# A nanobody for a helical NepR domain

How does a binder grip a surface where oily side chains lie between charges of both signs? Covering leucine and isoleucine is generally favorable, but nearby acids and bases give up water reluctantly unless they find new partners. That is the problem posed by this largely helical target, an anti-sigma factor NepR domain-containing protein from Myxococcota.

Target: MDQDPLDDVVRELLLERTQGLDGPRTAAFIDGWGSLMKLMRRVDLLMPAAPPEVLAALEAILRRIRQAQDRVLEDDD

Starting nanobody: QVQLQESGGGLVQAGGSLRLSCAASGRTRSILVAGWFRQAPGKEREFVAAIIRIGGKTYDADSVKGRFAISRDNAKNTVYLQMNSLKPEDTAVYYCAADDWGPSSMYGGGYDYWGQGTQVTVSS

Here is the predicted structure of the unmutated complex.
Amino acid sequence: MDQDPLDDVVRELLLERTQGLDGPRTAAFIDGWGSLMKLMRRVDLLMPAAPPEVLAALEAILRRIRQAQDRVLEDDD
Amino acid sequence: QVQLQESGGGLVQAGGSLRLSCAASGRTRSILVAGWFRQAPGKEREFVAAIIRIGGKTYDADSVKGRFAISRDNAKNTVYLQMNSLKPEDTAVYYCAADDWGPSSMYGGGYDYWGQGTQVTVSS
């Protein structure tokens, strides 16, 4: 069964990379993941005066990453 | 958007127990971290406990370690805080918090979503 390759990347980052970490290091990693994703939502700071088409494309990319995270979390349950 | 609603607070005698519930509603099943914070009158809000959906790891503040336990029920989209051996110093408004991307600070309250709080009062 084919999976979206993005799912594999997200699974590696969230599940496999944290598998051997202790609690504090897992917390720090998750805080880093969250902080970076929140920065990425600030497209207005990342690309000031970006054309509307560029803004829409960036939002679509972030939505796709969110959907991959959703699938990975559902599978891990 | 995610909406959080706490329940289960109330008045209890020292040494007693309470279980707080935090029900999440909205269109998302991707809450990565949920947590509990509390704020007593005249004090800053403080971290109580958190649970990461991945691997089920839990985190407790030292002041409640061994007495409080956070847990989750994904089928009900609900996070719980079991509070045992309650002390008067546990008196506070307890807030549920959650973040679908992960908070900017798990212990520091950098969560996107918050409930309105539920009062817990522990009498001597």

Numbering runs sequentially along each chain, without an antibody scheme. All structures and binding changes here come from a model's predictions, not from experiments. Every mutation is in the nanobody, and each variant is compared with the incumbent, the best design so far.

## Polar contacts of the binding loops

What does Y59F do in CDR2?

Prediction: Expected affinity hardly moves. Tyr59 hydrogen-bonds to the target's Gly23 backbone and rests against Gly23 and Ala27. Phenylalanine loses the bond but keeps that packing and adds Thr26, so the hydroxyl seems dispensable. The starting design remains the incumbent.

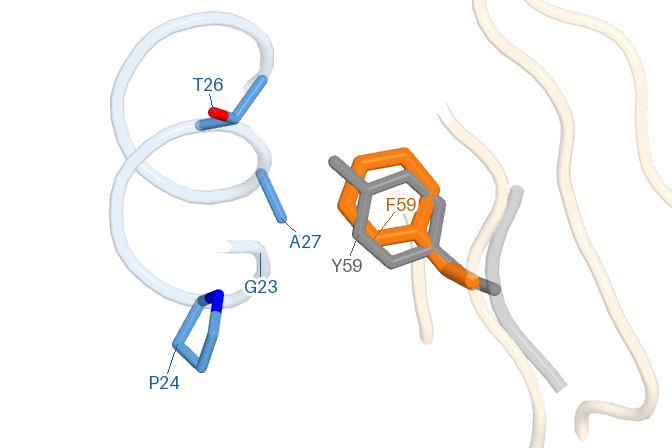
Y59F (old side chain gray, new orange) beside target Gly23, Thr26 and Ala27 (blue). These views use one predicted model apiece and draw its polar contacts as dashes; some don't hold up in repeat predictions, and the text doesn't count them.

How does D100V fare in CDR3?

Prediction: The variant is about as likely to bind, by the model, and is not kept. Valine gives up the salt bridge to target Arg66 but retains the backbone hydrogen bond to Gln69. This ion pair apparently contributes little.

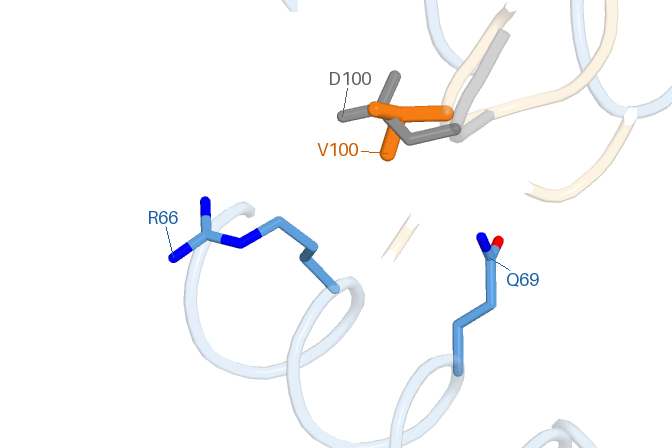
D100V with target Arg66 and Gln69.

And D112Y, later in that loop?

Prediction: Predicted affinity falls. Asp112 pairs with the target's Lys38 and Arg41, whereas tyrosine only grazes Arg41. The binder's Gly102 also loses its backbone bond to Lys38. Here the charge probably matters.

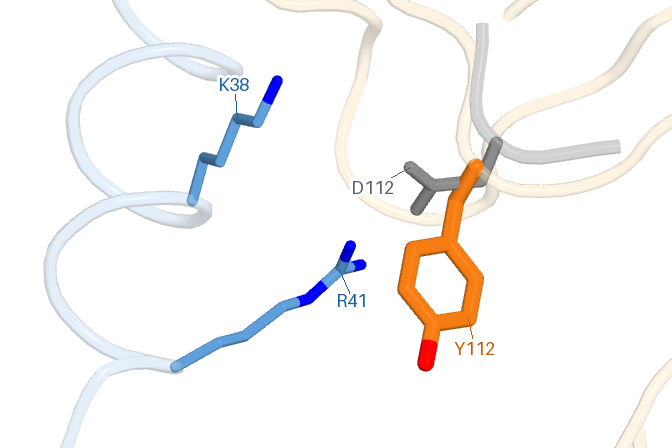
D112Y with target Lys38 and Arg41.

What about S30D in CDR1?

Prediction: It is expected to reduce affinity. Ser30 hydrogen-bonds to target Asp70. Aspartate gains a salt bridge to Arg66 but loses that bond and puts two negative charges close together, which likely outweighs the gain.

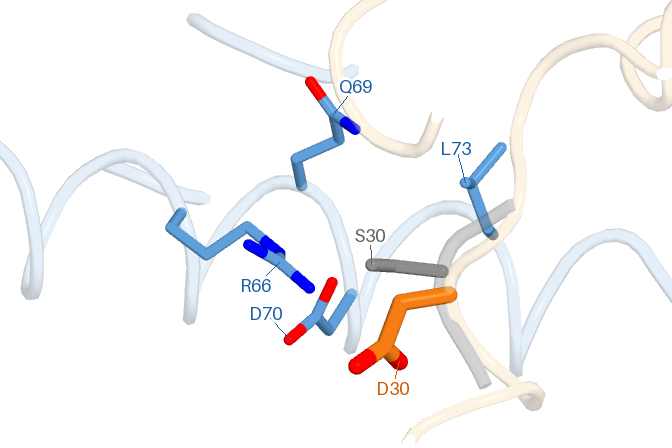
S30D with target Arg66 and Asp70.

## CDR3 and CDR2 along the helices

What follows from P103R in CDR3?

Prediction: By the model, this variant is less likely to bind. Pro103 lightly brushes the target's Ile30, Asp31, Gly34, Ser35 and Lys38. With arginine, no reliable binding arrangement emerges, so its contacts cannot be read.

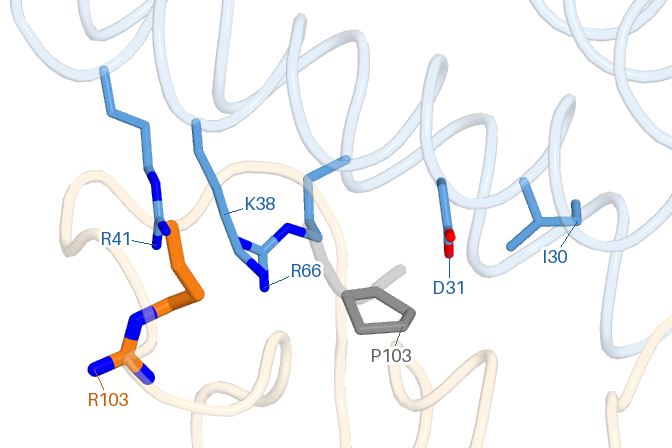
P103R laid onto the earlier design's pose, with target Ile30, Asp31 and Lys38.

How does R53L affect CDR2?

Prediction: Modelled affinity holds about level, and the incumbent stays. Arg53 lies against target Leu73 and forms a salt bridge with Asp77; leucine only skims Leu73 and Asp76. A new backbone bond from the binder's Gly55 to Asp76 may compensate.

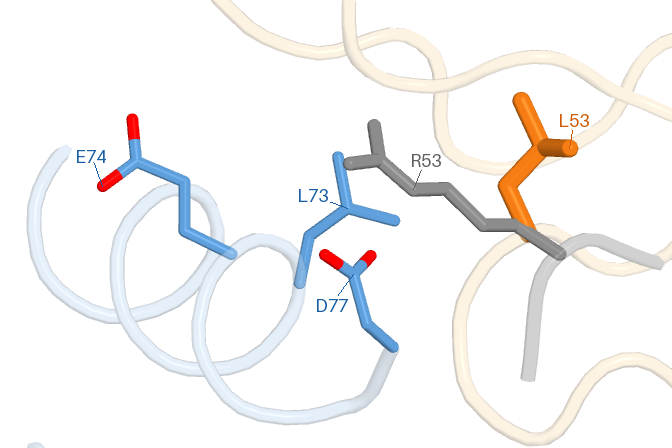
R53L with target Leu73 and Asp77.

Back in CDR3, what does P103W do?

Prediction: Predicted affinity drops. Again proline's light contacts give way to an uncertain pose. Tryptophan is uncharged, so bulk, or the loss of proline's rigid backbone, is a likelier shared cause than charge.

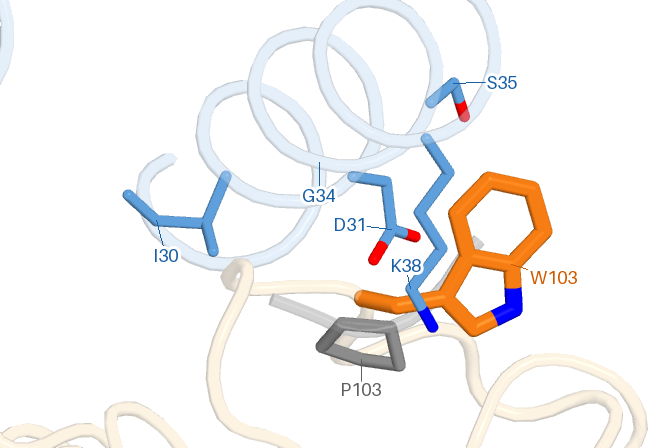
P103W with target Ile30, Gly34 and Lys38.

What happens with G55R in CDR2?

Prediction: Predicted affinity rises, and this variant becomes the incumbent. Gly55 makes only glancing contact with target Asp76. Arginine hydrogen-bonds to Thr18 and to the backbone of both Leu15 and Thr18. Its long side chain, rich in hydrogen-bond donors, plausibly gives the loop another anchor.

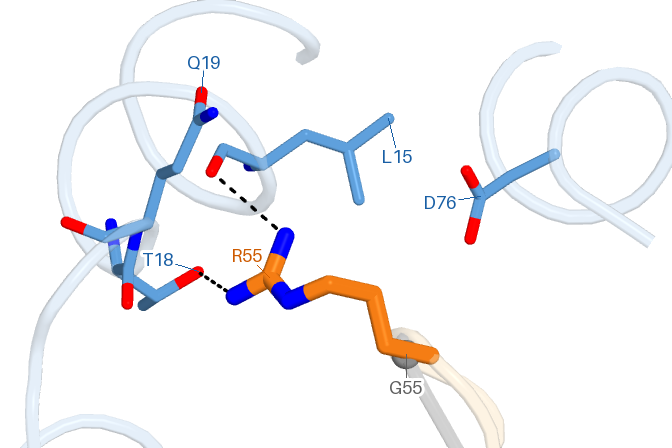
G55R with target Leu15, Thr18 and Asp76.

## Around target Leu73, Asp31 and Lys38

With Arg55 in place, how does L32Y fare in CDR1?

Prediction: The mutation is expected to reduce affinity. Leu32 now packs against target Leu73 alone, and tyrosine reaches Ile30 as well. However, the binder's Ser30 loses its bond to Asp70, and a hydroxyl may be costly in such oily surroundings.

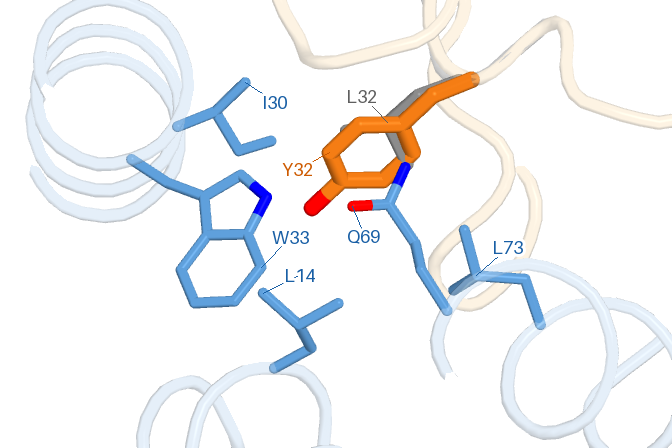
L32Y with target Ile30 and Leu73.

What does D112L do in CDR3?

Prediction: Computed affinity falls. The salt bridge to target Lys38 disappears, and leucine finds no lasting partner. Two different uncharged replacements now suggest that this position needs its acid.

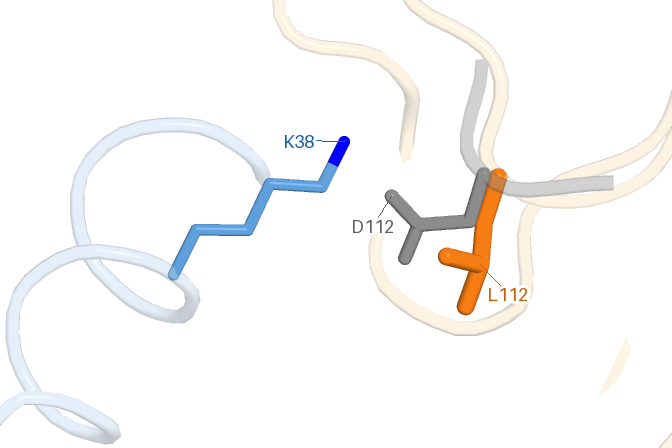
D112L with target Lys38.

What about P103K?

Prediction: This variant is far less likely to bind, by the model. Proline's light touch on target Ile30, Asp31, Gly34 and Lys38 is replaced by no dependable pose. As with arginine and tryptophan, crowding or a changed loop shape could be responsible.

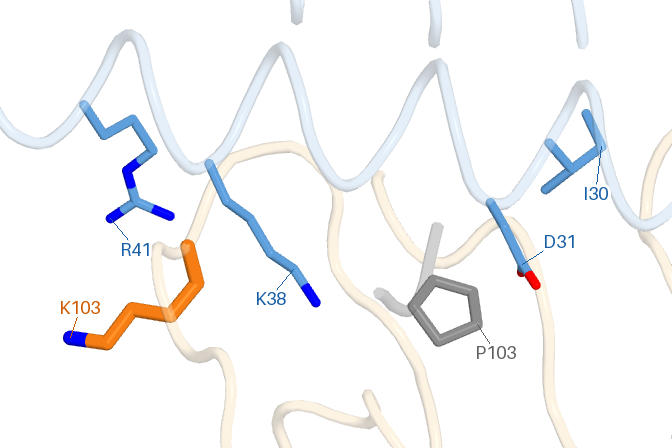
P103K laid onto the earlier design's pose, with target Ile30, Asp31 and Lys38.

How does R53Y play out in CDR2?

Prediction: Predicted affinity falls sharply. In this incumbent, Arg53 bonds to the target's Leu73 backbone, besides packing on Leu73 and pairing with Asp77. Tyrosine loses all of this and merely grazes Asp76, while the binder's Arg55 loses its bond to the Thr18 backbone.

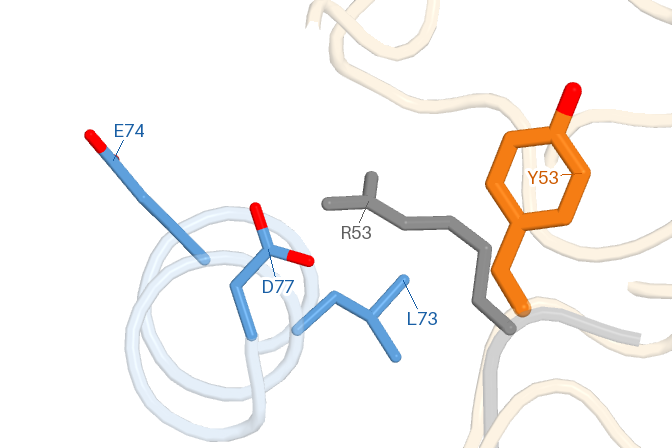
R53Y with target Leu73 and Asp77.

And S105R in CDR3?

Prediction: The model makes it less likely to bind. Serine and arginine alike only brush target Asp31, and no salt bridge forms. The contacts do not explain the decline.

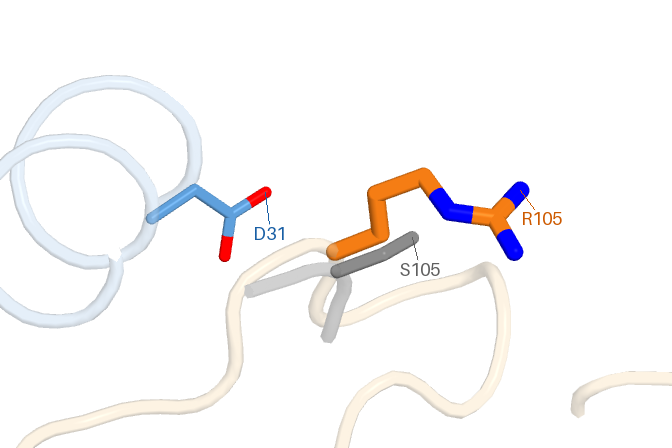
S105R with target Asp31.

What does R53L do now that Arg55 is present?

Prediction: It is expected to reduce affinity greatly. Arg53's hold on target Leu73 and Asp77 is removed, and the model cannot settle on a pose. The same mutation was neutral beside Gly55, so Arg55 seems to make the loop depend on Arg53.

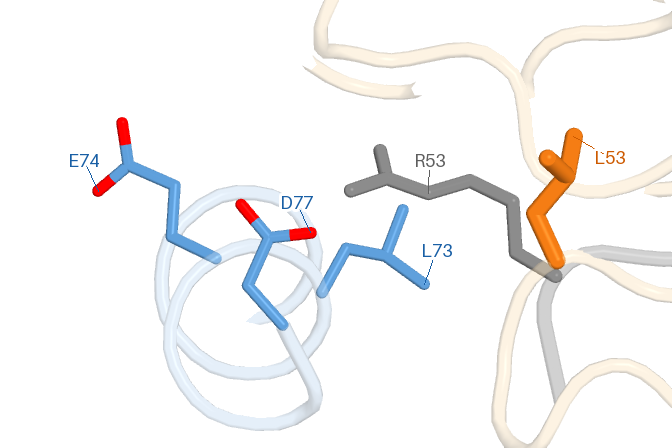
R53L with target Leu73 and Asp77.

What follows from D99M in CDR3?

Prediction: Modelled affinity drops steeply. Asp99 forms a salt bridge with target Lys38, which neutral methionine cannot, and the complex becomes too uncertain to interpret. The acid may both hold Lys38 and help position the loop.

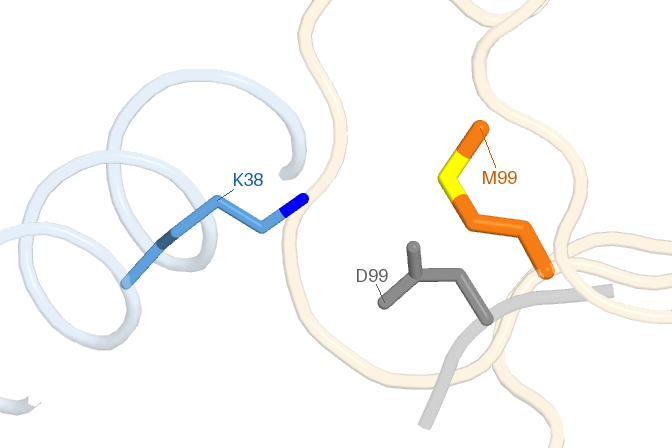
D99M with target Lys38.

## The hydrophobic surfaces

How does W101M fare in CDR3?

Prediction: It is expected to enhance affinity and joins G55R in the incumbent. Trp101 packs against the target's Met37, Arg41, Ile65, Arg66 and Gln69. Methionine keeps Met37, Ile65 and Arg66 and restores a backbone bond to Trp33 seen in the starting design. A slimmer, flexible side chain may let the loop seat better, despite touching less.

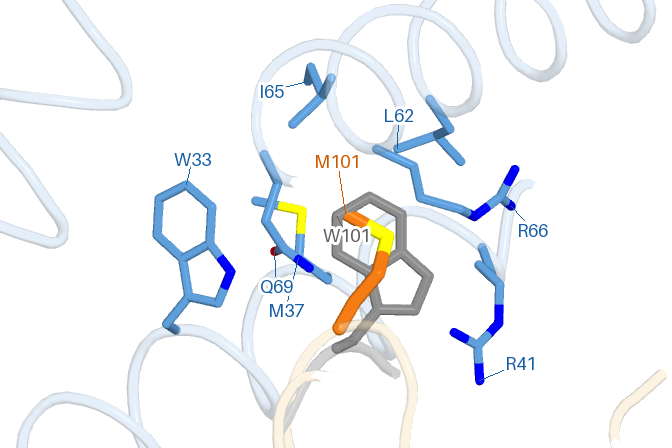
W101M with target Trp33, Met37, Ile65 and Arg66.

What does L32F do in CDR1?

Prediction: The variant is more likely to bind, by the model, and is carried forward. Phenylalanine extends leucine's packing from target Leu73 to Ile30, although the binder's Asp100 loses its salt bridge to Arg66. Tyrosine reached the same pair, which points to its hydroxyl as the liability, but it was tried before W101M, so the comparison is imperfect.

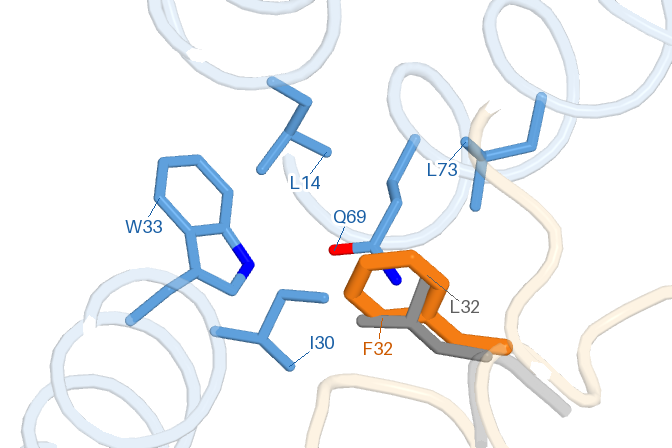
L32F with target Ile30 and Leu73.

And I54F in CDR2?

Prediction: Predicted affinity declines, so Ile54 stays. Isoleucine nestles against target Leu15 and Ile30; phenylalanine keeps Leu15 but trades Ile30 for charged Asp76, a poor partner for an oily ring. The binder's Arg55 also loses its bond to the Thr18 backbone, suggesting that the ring disturbs the loop.

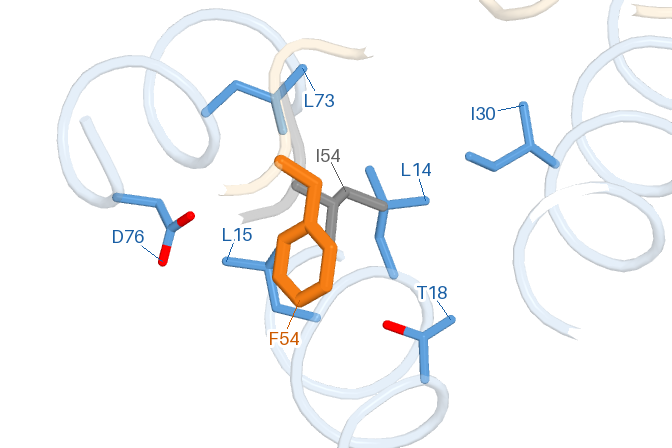
I54F with target Leu15, Ile30 and Asp76.

## The whole interface

The best design is G55R+W101M+L32F. By the model, it is far more likely to bind than the starting nanobody, and its interface is predicted with confidence.

Final sequence: QVQLQESGGGLVQAGGSLRLSCAASGRTRSIFVAGWFRQAPGKEREFVAAIIRIRGKTYDADSVKGRFAISRDNAKNTVYLQMNSLKPEDTAVYYCAADDMGPSSMYGGGYDYWGQGTQVTVSS

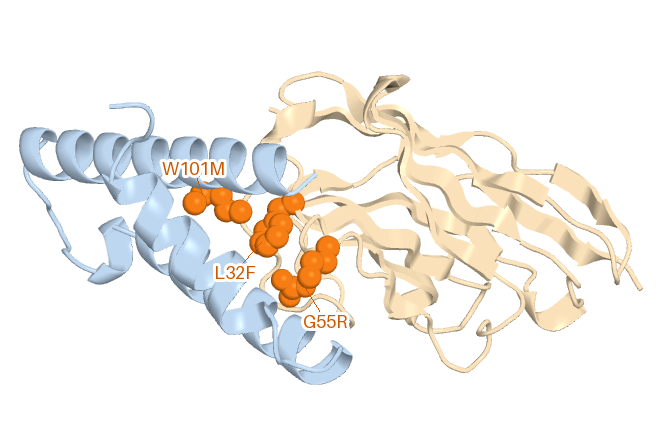
The final complex, with the target pale blue, the binder pale orange and side chains that differ from the start as orange spheres.

What does this target want? The predictions favor well-fitted nonpolar side chains on its oily surfaces: binder Phe32 on target Ile30 and Leu73, Ile54 on Leu15 and Ile30, and flexible Met101 on Met37 and Ile65. Around these, they favor acids at binder positions 99 and 112 facing the target's Lys38 and Arg41, and arginines at 53 and 55, the first pairing with target Asp77 and the second bonding to Leu15 and Thr18. The binder's Tyr59 hydroxyl and Asp100 charge appear optional.

The predictions argue against large replacements for binder Pro103, an acid at 30 beside target Asp70, tyrosine at 32, phenylalanine at 54 and arginine at 105. They also favor keeping both CDR3 acids that face Lys38, and keeping Arg53 once Arg55 is present.